# Mutating a nanobody against a NusB/RsmB/TIM44 domain

The target is a NusB/RsmB/TIM44 domain-containing protein from unclassified Alphaproteobacteria.

Target sequence: MVGSGQLNKDITLARISSIQGLYELEICGADDSKTMFDIINHRYEDNLDPKDTLPDKGMLGILIEGVSSNKSELDRIVSLCLDGDKSIQNIDILLLIILRAGVYELTSLNTPKPVVIDEYVKVTKSFYLGKEGGFVNGVLDKIGSNLPSIKEKFSVSG

Starting nanobody, numbered sequentially: EVQLVESGGGLVQPGGSLRLSCAASGSIYGTISSAWYRQAPGKGRELVAGIKNILSTNYADSVKGRFTISRDNAKNTLYLQMNSLRPEDTAVYYCAFEAYLDYSGKAELYWGQGTLVTVSS

Predicted starting complex, target first:
Amino acid sequence: MVGSGQLNKDITLARISSIQGLYELEICGADDSKTMFDIINHRYEDNLDPKDTLPDKGMLGILIEGVSSNKSELDRIVSLCLDGDKSIQNIDILLLIILRAGVYELTSLNTPKPVVIDEYVKVTKSFYLGKEGGFVNGVLDKIGSNLPSIKEKFSVSG
Amino acid sequence: EVQLVESGGGLVQPGGSLRLSCAASGSIYGTISSAWYRQAPGKGRELVAGIKNILSTNYADSVKGRFTISRDNAKNTLYLQMNSLRPEDTAVYYCAFEAYLDYSGKAELYWGQGTLVTVSS
């Protein structure tokens, strides 16, 4: 079947909208992901033509909650696959948030790696005009290829 | 409609090993957490080991160093490797998954029916 649920416009919009919500959580210090989900969801409901495609509410909630609740582990995974002198502390915060969401989808939602890469490049291009899509592509590809060894590093008997 | 099927239980001598498996049948889109619990005769159900986040694992003090939890996401299967078994490990072992079935955003908690582990000479 062509055009799986991962490729629907409403799911792509949910990914984009989740980045907006996660950015606001990061910058404004919002209290919790549920409050941010409600704010983002009402924003779309209040301002859209009834004919417009709406972000999928389920995916929006999954991404906002899942990424915000797992920030430190997501950052550890990202940092293992950054090249050169790049670090969590010196990349653009919006790019870091995009990478967090991509990694969450790779690790916790059973979205295939090619779909994750394609979608988060689209997400990146909705916020940036330059080469940032290629950066996101490269980091997510490296993470996806190295997930078994990354998970093995943290699989410790009790 | 998700069913969790545990396997790998049985009778083993003290000091022995068993590997429990818990296979999730049906569609799972994503997993929030997964864990093994156990219930010994006359006692309440207790957490044995869990995978609570993406990478983080936790273990009951009584099993640390002897048990290892792992998960194969591609197979939606949770494992518990139990080494150096003791008589006090005798219990019915249950797996649990907190998981999304689809993009609906609703997570549900699923339990298996349990598999008996008996550690005795």
């Amino acid at each position: 079947m062509v055009g799986s649920g991962q490729l629907n416009k409403d799911i792509t919009l949910a990914r984009i909208s989740s980045i907006q919500g996660l950015y606001e959580l990061e910058i404004c210090g919002a209290d919790d992901s549920k409050t941010m989900f409600d704010i983002i969801n009402h924003r779309y409901e209040d301002n859209l033509d009834p004919k417009d495609t709406l972000p999928d509410k389920g995916m929006l909630g999954i991404l906002i909650e899942g990424v915000s609740s797992n920030k430190s582990e997501l950052d550890r995974i990202v940092s293992l696959c950054l090249d050169g002198d790049k670090s969590i502390q010196n990349i653009d915060i919006l790019l870091l948030i995009i990478l967090r969401a991509g990694v969450y989808e790779l690790t916790s939602l059973n979205t295939p790696k090619p779909v994750v890469i394609d979608e988060y490049v689209k997400v990146t291009k909705s916020f940036y005009l330059g080469k940032e899509g290629g950066f996101v592509n490269g980091v997510l590809d490296k993470i996806g290829s190295n997930l078994p060894s990354i998970k093995e590093k943290f699989s410790v008997s009790g | 409609e998700v069913q969790l099927v545990e396997s790998g239980g049985g009778l083993v001598q003290p000091g022995g090993s068993l590997r429990l498996s818990c296979a999730a049948s049906g569609s799972i889109y994503g997993t929030i957490s997964s864990a093994w619990y156990r219930q010994a005769p006359g006692k309440g159900r207790e957490l044995v080991a869990g995978i609570k986040n993406i990478l983080s694992t936790n273990y009951a003090d009584s099993v640390k160093g002897r048990f290892t939890i792992s998960r194969d996401n591609a197979k939606n299967t949770l494992y518990l490797q139990m080494n150096s078994l003791r008589p006090e490990d005798t219990a019915v072992y249950y797996c649990a998954f907190e998981a999304y079935l689809d993009y609906s955003g609703k997570a549900e908690l699923y339990w298996g029916q349990g598999t008996l582990v008996t550690v005795s000479s």

Nothing here is measured in the lab: structures and binding outcomes alike are computational predictions.

1. Would S to Y at position 56 be a step backward for this binder? Result: yes, predicted binding worsens. In CDR2, the binder's S56 hydrogen bonds to target E73 through both backbone and side chain. The tyrosine variant has no reliable pose, so its contacts are unknown. Losing a small hydroxyl well placed for a carboxylate may be costly in this template.

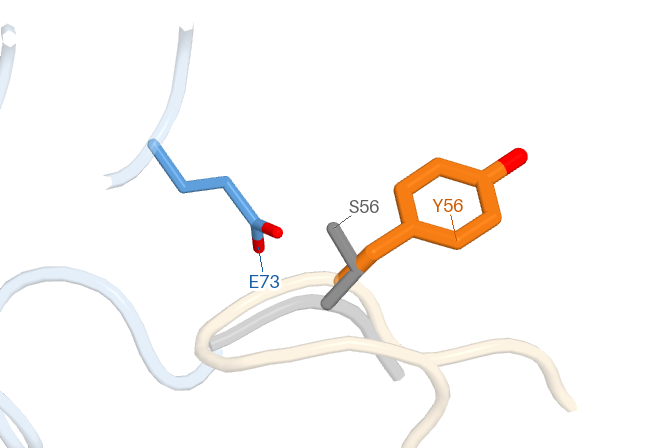
S to Y at position 56 beside target E73, with the old side chain gray, the new one orange and target residues blue. In every panel, a dashed line is a polar contact in that particular model; only those that persist from model to model count as bonds in the text.

2. Does G to W at position 105 make this a weaker binder? Result: no, a stronger one in the model. This CDR3 glycine only grazes target G58 and I62. Tryptophan lies against target K34, F37, G58, G61, I62 and E65, and hydrogen bonds to E65 and the G61 backbone. The target's glycines likely leave room for a broad, flat ring. This variant becomes the template.

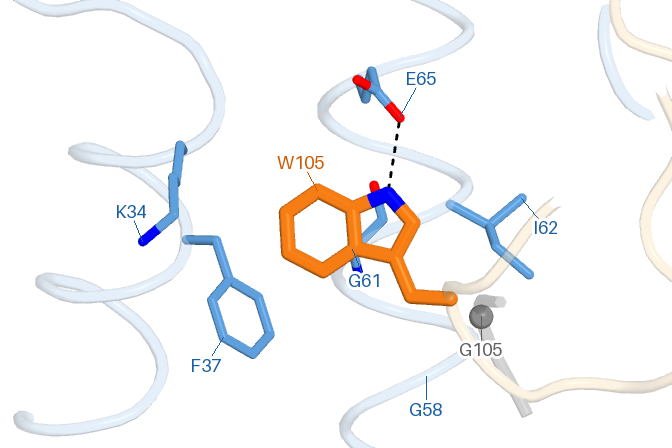
G to W at position 105, with target K34, F37, G58, G61, I62 and E65.

3. Is T to P at position 31 something I'd regret ordering? Result: probably, as predicted binding gets much worse. The binder's T31, in CDR1, shares a backbone hydrogen bond with target S108, and the variant finds no convincing placement. Proline lacks an amide hydrogen and restricts the backbone, and either could spoil that pairing.

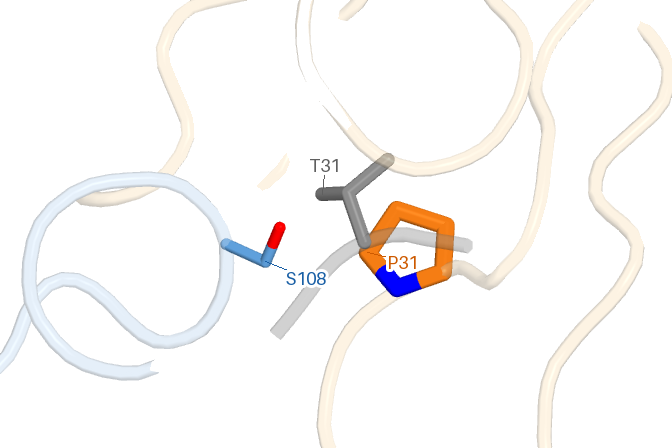
T to P at position 31, with target S108.

4. Would Y to N at position 29, L to F at 55, T to F at 57 and Y to Q at 59 be a step backward? Result: yes, a large one for predicted binding. In the template, binder Y29 rests on target M59 and L109, and binder L55 on target E73, I77, K151 and F154. Binder Y59 holds the target's tail, V156 to G158, which binder T57 just brushes. The variant has no dependable pose. Losing two aromatic rings could be responsible, but no mutation is isolated.

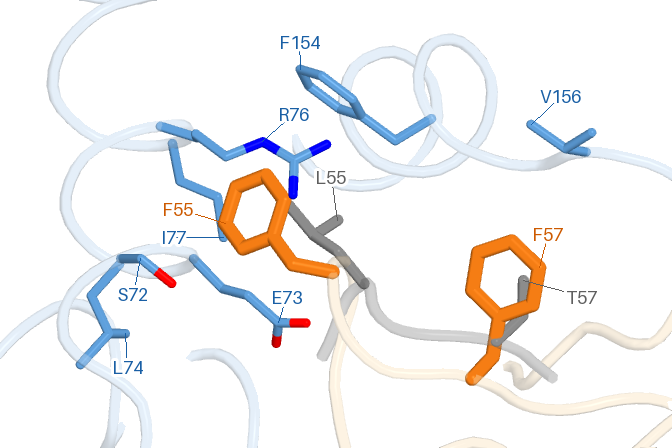
L to F at position 55 and T to F at 57, overlaid on the template's pose near target E73, I77, F154 and V156.

5. Do Y to F at position 29, N to G at 53, W to P at 105 and K to R at 106 make this a weaker binder? Result: no, predicted binding is about unchanged. Binder F29 keeps the tyrosine's contacts and adds target I62, while positions 53 and 106 contribute little contact before or after. Binder P105 retains only target G58 from the tryptophan's whole patch. Another mutation may offset that loss, though the contacts don't show how. The template stays.

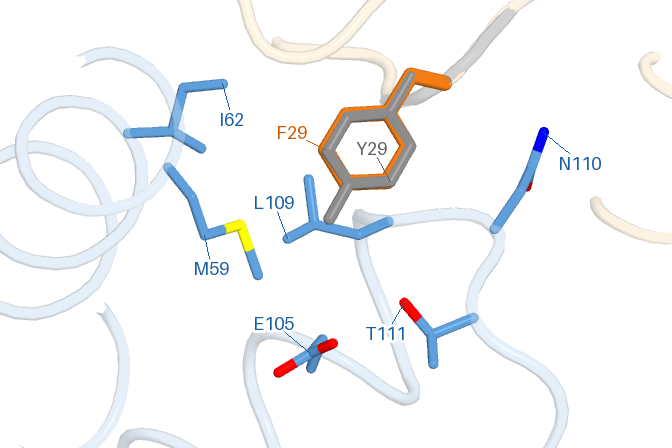
Y to F at position 29, with target M59, I62, L109 and N110.

6. Is Y to W at position 59 something I'd regret ordering? Result: probably, since computed binding falls sharply. Tryptophan still lies along the target's tail but loses the tyrosine's hydrogen bond to the V156 backbone. Elsewhere, binder W105 loses its packing against target G58 and its hydrogen bond to E65. The cost may therefore reflect a wider shift in this template's fit.

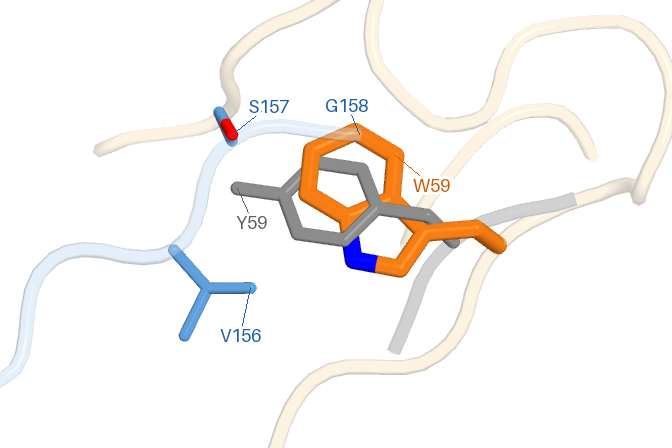
Y to W at position 59, with target V156, S157 and G158.

7. Would I to L at position 28, S to G at 56, Y to R at 59 and W to F at 105 be a step backward? Result: yes, predicted binding worsens greatly. The original residues all hydrogen bond to the target, at N110, E73, V156 and the G61/E65 patch respectively. No trustworthy pose emerges for the variant. Removing the serine hydroxyl and the indole NH while replacing a tyrosine may be too much at once.

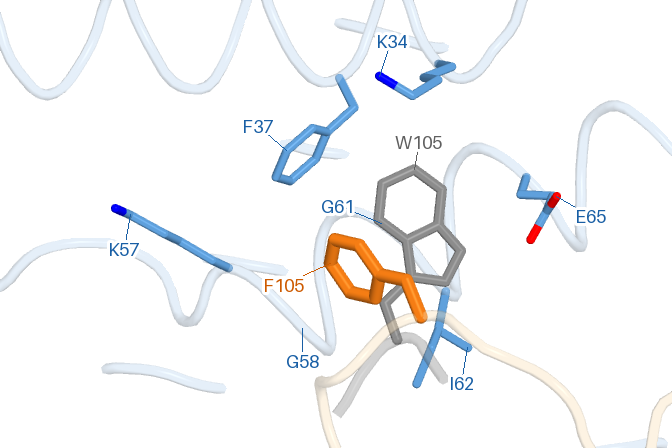
W to F at position 105, overlaid on the template's pose near target F37, G61, I62 and E65.

8. Does S to Y at position 56, now alongside W105, make this a weaker binder? Result: no, modelled binding is about the same. Tyrosine keeps the backbone hydrogen bond to target E73 and gives up the side-chain one. In exchange, it leans on target E73, R76 and F154 and hydrogen bonds to R76. Perhaps the extra anchor at binder W105 makes this trade affordable. The template keeps serine.

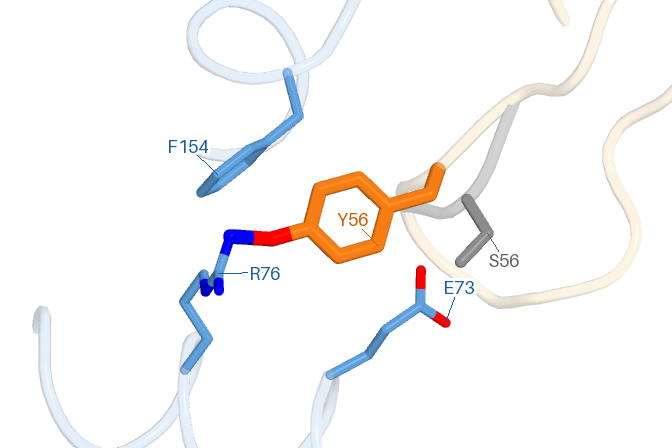
S to Y at position 56, with target E73, R76 and F154.

9. Are G to R at position 30, L to A at 55 and S to Y at 56 mutations I'd regret ordering? Result: probably, as predicted binding is far worse. The model cannot place this variant with confidence. Since binder Y56 alone is tolerated in this template, suspicion falls on the others. Alanine is likely too short to cover target I77 and F154 as leucine does, and arginine may crowd target S108 and L109, which glycine only skims.

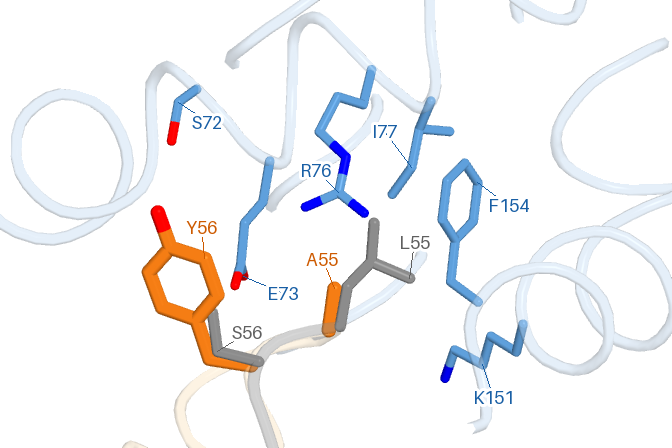
L to A at position 55 and S to Y at 56, overlaid on the template's pose near target E73, I77, K151 and F154.

10. Would N to G at position 53 be a step backward? Result: no, a predicted step forward. This CDR2 asparagine hardly meets target N70, and glycine only brushes N70 and E73. Binder W105 even loses its hydrogen bond to target G61, so the contacts don't explain the gain. Glycine may let the loop turn more comfortably. This variant becomes the template.

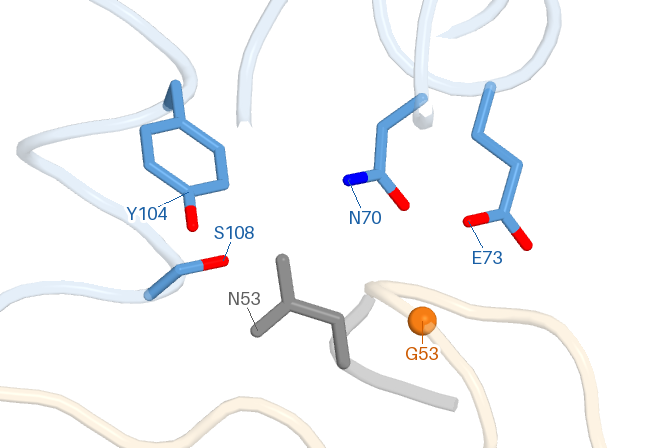
N to G at position 53, with target N70, E73, Y104 and S108.

11. Does Y to W at position 59, now alongside G53, make this a weaker binder? Result: no, predicted binding hardly moves. Both rings lie against target V156, S157 and G158, and tryptophan again lacks the hydrogen bond to V156. That bond alone therefore seems unable to explain the drop in variant 6. The template keeps tyrosine.

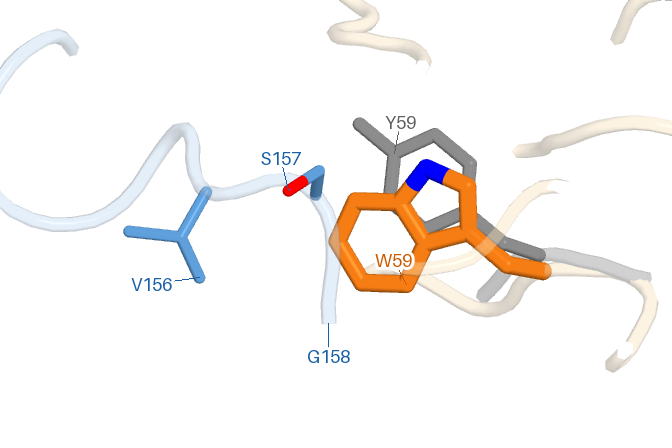
Y to W at position 59, beside target V156, S157 and G158.

12. Are L to I at position 55, S to Y at 56, Y to W at 59 and Y to M at 103 mutations I'd regret ordering? Result: no, they improve predicted binding. Binder I55 keeps target I77 and F154 but loses K151. Binder Y56 trades a hydrogen bond for packing on target E73 and F154, and binder W59 holds only S157 and G158 of the tail. In CDR3, binder M103 keeps target I11 and swaps a backbone bond with target M59 for packing. Binder W105 regains its bond to target G61, while binder N76 loses one to target N110. No single mutation can take the credit, and all four enter the template.

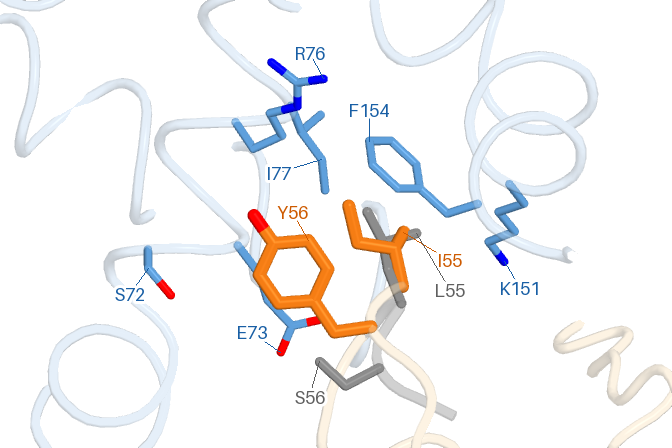
L to I at position 55 and S to Y at 56, with target E73, I77, K151 and F154.

13. Would I to P at position 54, I to M at 55, Y to F at 56 and M to Y at 103 be a step backward? Result: yes, computed binding is much worse. Binder P54 loses contact with target T107 and the backbone hydrogen bond to E73. Binder F56 no longer rests on target E73 or F154. Binder M55 does reach target I150 and K151, and binder Y103 adds backbone bonds to target G58 and M59. Proline's missing amide hydrogen is a plausible culprit, but it is not tested alone.

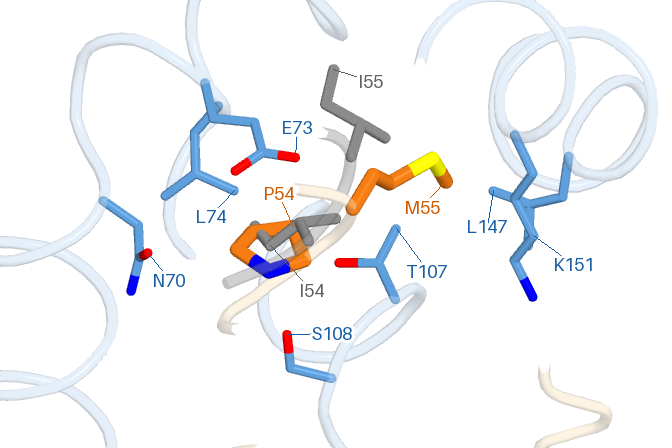
I to P at position 54 and I to M at 55, with target N70, E73, L74, T107 and K151.

14. Does Y to H at position 29 make this a weaker binder? Result: yes, far weaker by prediction. The binder's Y29 sits against target I62 and L109, its backbone bonded to N110. With histidine, no credible pose remains. A smaller, more polar ring probably suits this greasy surface poorly, whereas phenylalanine keeps the packing in variant 5.

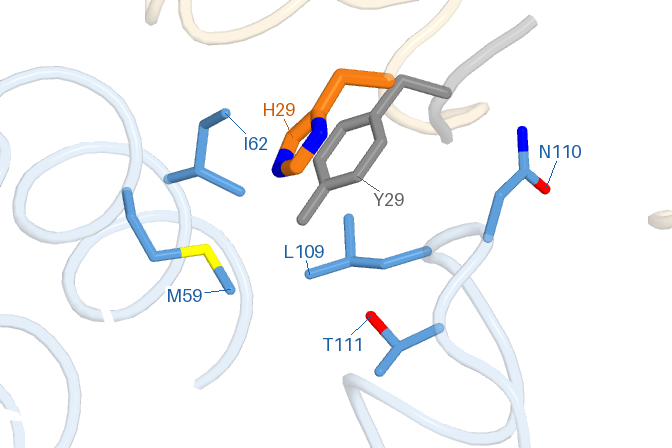
Y to H at position 29, with target M59, I62, L109 and N110.

15. Are Y to L at position 29, I to V at 54, I to L at 55 and Y to G at 100 mutations I'd regret ordering? Result: probably, as predicted binding drops steeply. The variant's placement is uncertain. In the template, binder Y29 and Y100 both cover target I62, Y100 hydrogen bonds to target E65, and binder I54 nestles against target L74 and T107. Leucine at 55 works in earlier templates, so shrinking the other three side chains is the likelier cause.

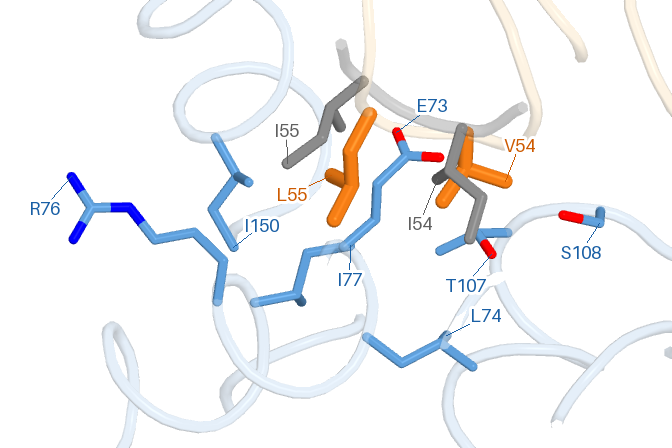
I to V at position 54 and I to L at 55, overlaid on the template's pose near target E73, L74, I77 and T107.

16. Would T to I at position 31, I to F at 55 and Y to S at 56 be a step backward? Result: no, a step forward in predicted binding. Binder I31 preserves the backbone bond to target S108. Binder F55 trades packing on target E73 for K151 while keeping I77 and F154, and binder S56 restores the side-chain bond to E73. Binder G65 and R71 gain backbone bonds to target G158 and K151, and binder Y29 adds packing on target N110, though binder M103 stops packing against target M59. The mutations' separate effects are unknown, and all three are kept.

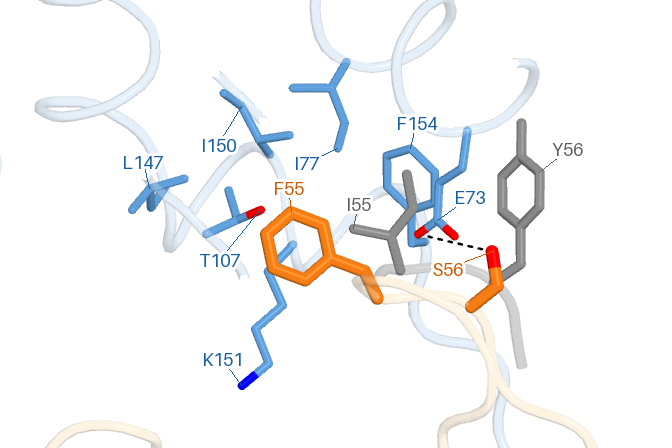
I to F at position 55 and Y to S at 56, with target E73, I77, K151 and F154.

Variant 16 is the best overall, with a confidently modelled interface and far better predicted binding than the start. It carries I31, G53, F55, W59, M103 and W105.

Final sequence: EVQLVESGGGLVQPGGSLRLSCAASGSIYGIISSAWYRQAPGKGRELVAGIKGIFSTNWADSVKGRFTISRDNAKNTLYLQMNSLRPEDTAVYYCAFEAYLDMSWKAELYWGQGTLVTVSS

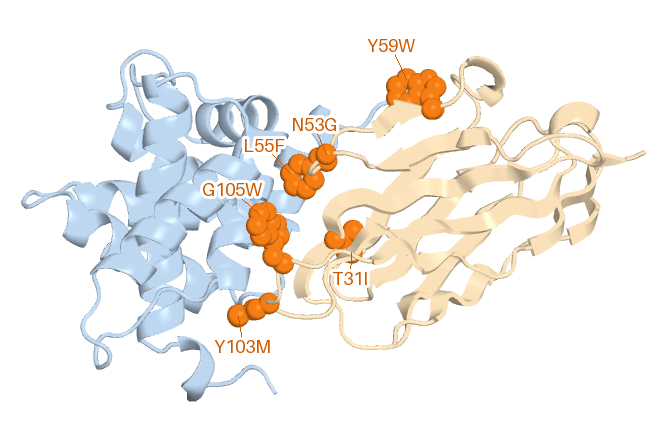
The final complex, with the target pale blue, the binder pale orange and side chains that differ from the start as orange spheres.

So what does this target want? In CDR2, the predictions favor backbone hydrogen bonds from binder positions 54 to 56 to target E73. They favor isoleucine at 54 against target L74 and T107, and a sizeable hydrophobic residue at 55 against target I77 and F154. Glycine at 53 helps. Serine at 56 and tyrosine at 59 are the steadier choices, while tyrosine at 56 and tryptophan at 59 depend on the template.

In CDR3, the models favor tryptophan at binder position 105 over the target's G58 to E65 surface, with Y100 on target I62 and methionine or tyrosine at 103 beside target I11. In CDR1, they favor a hydrophobic aromatic ring at 29 against target L109, plus backbone pairing with target S108 and N110. The binder's framework also holds the target's terminal G158.

The predictions argue against proline at binder position 31 and histidine at 29. With less certainty, since these come only in combinations, they also disfavor proline at 54 and trimming the side chains at 29, 54, 55 or 100.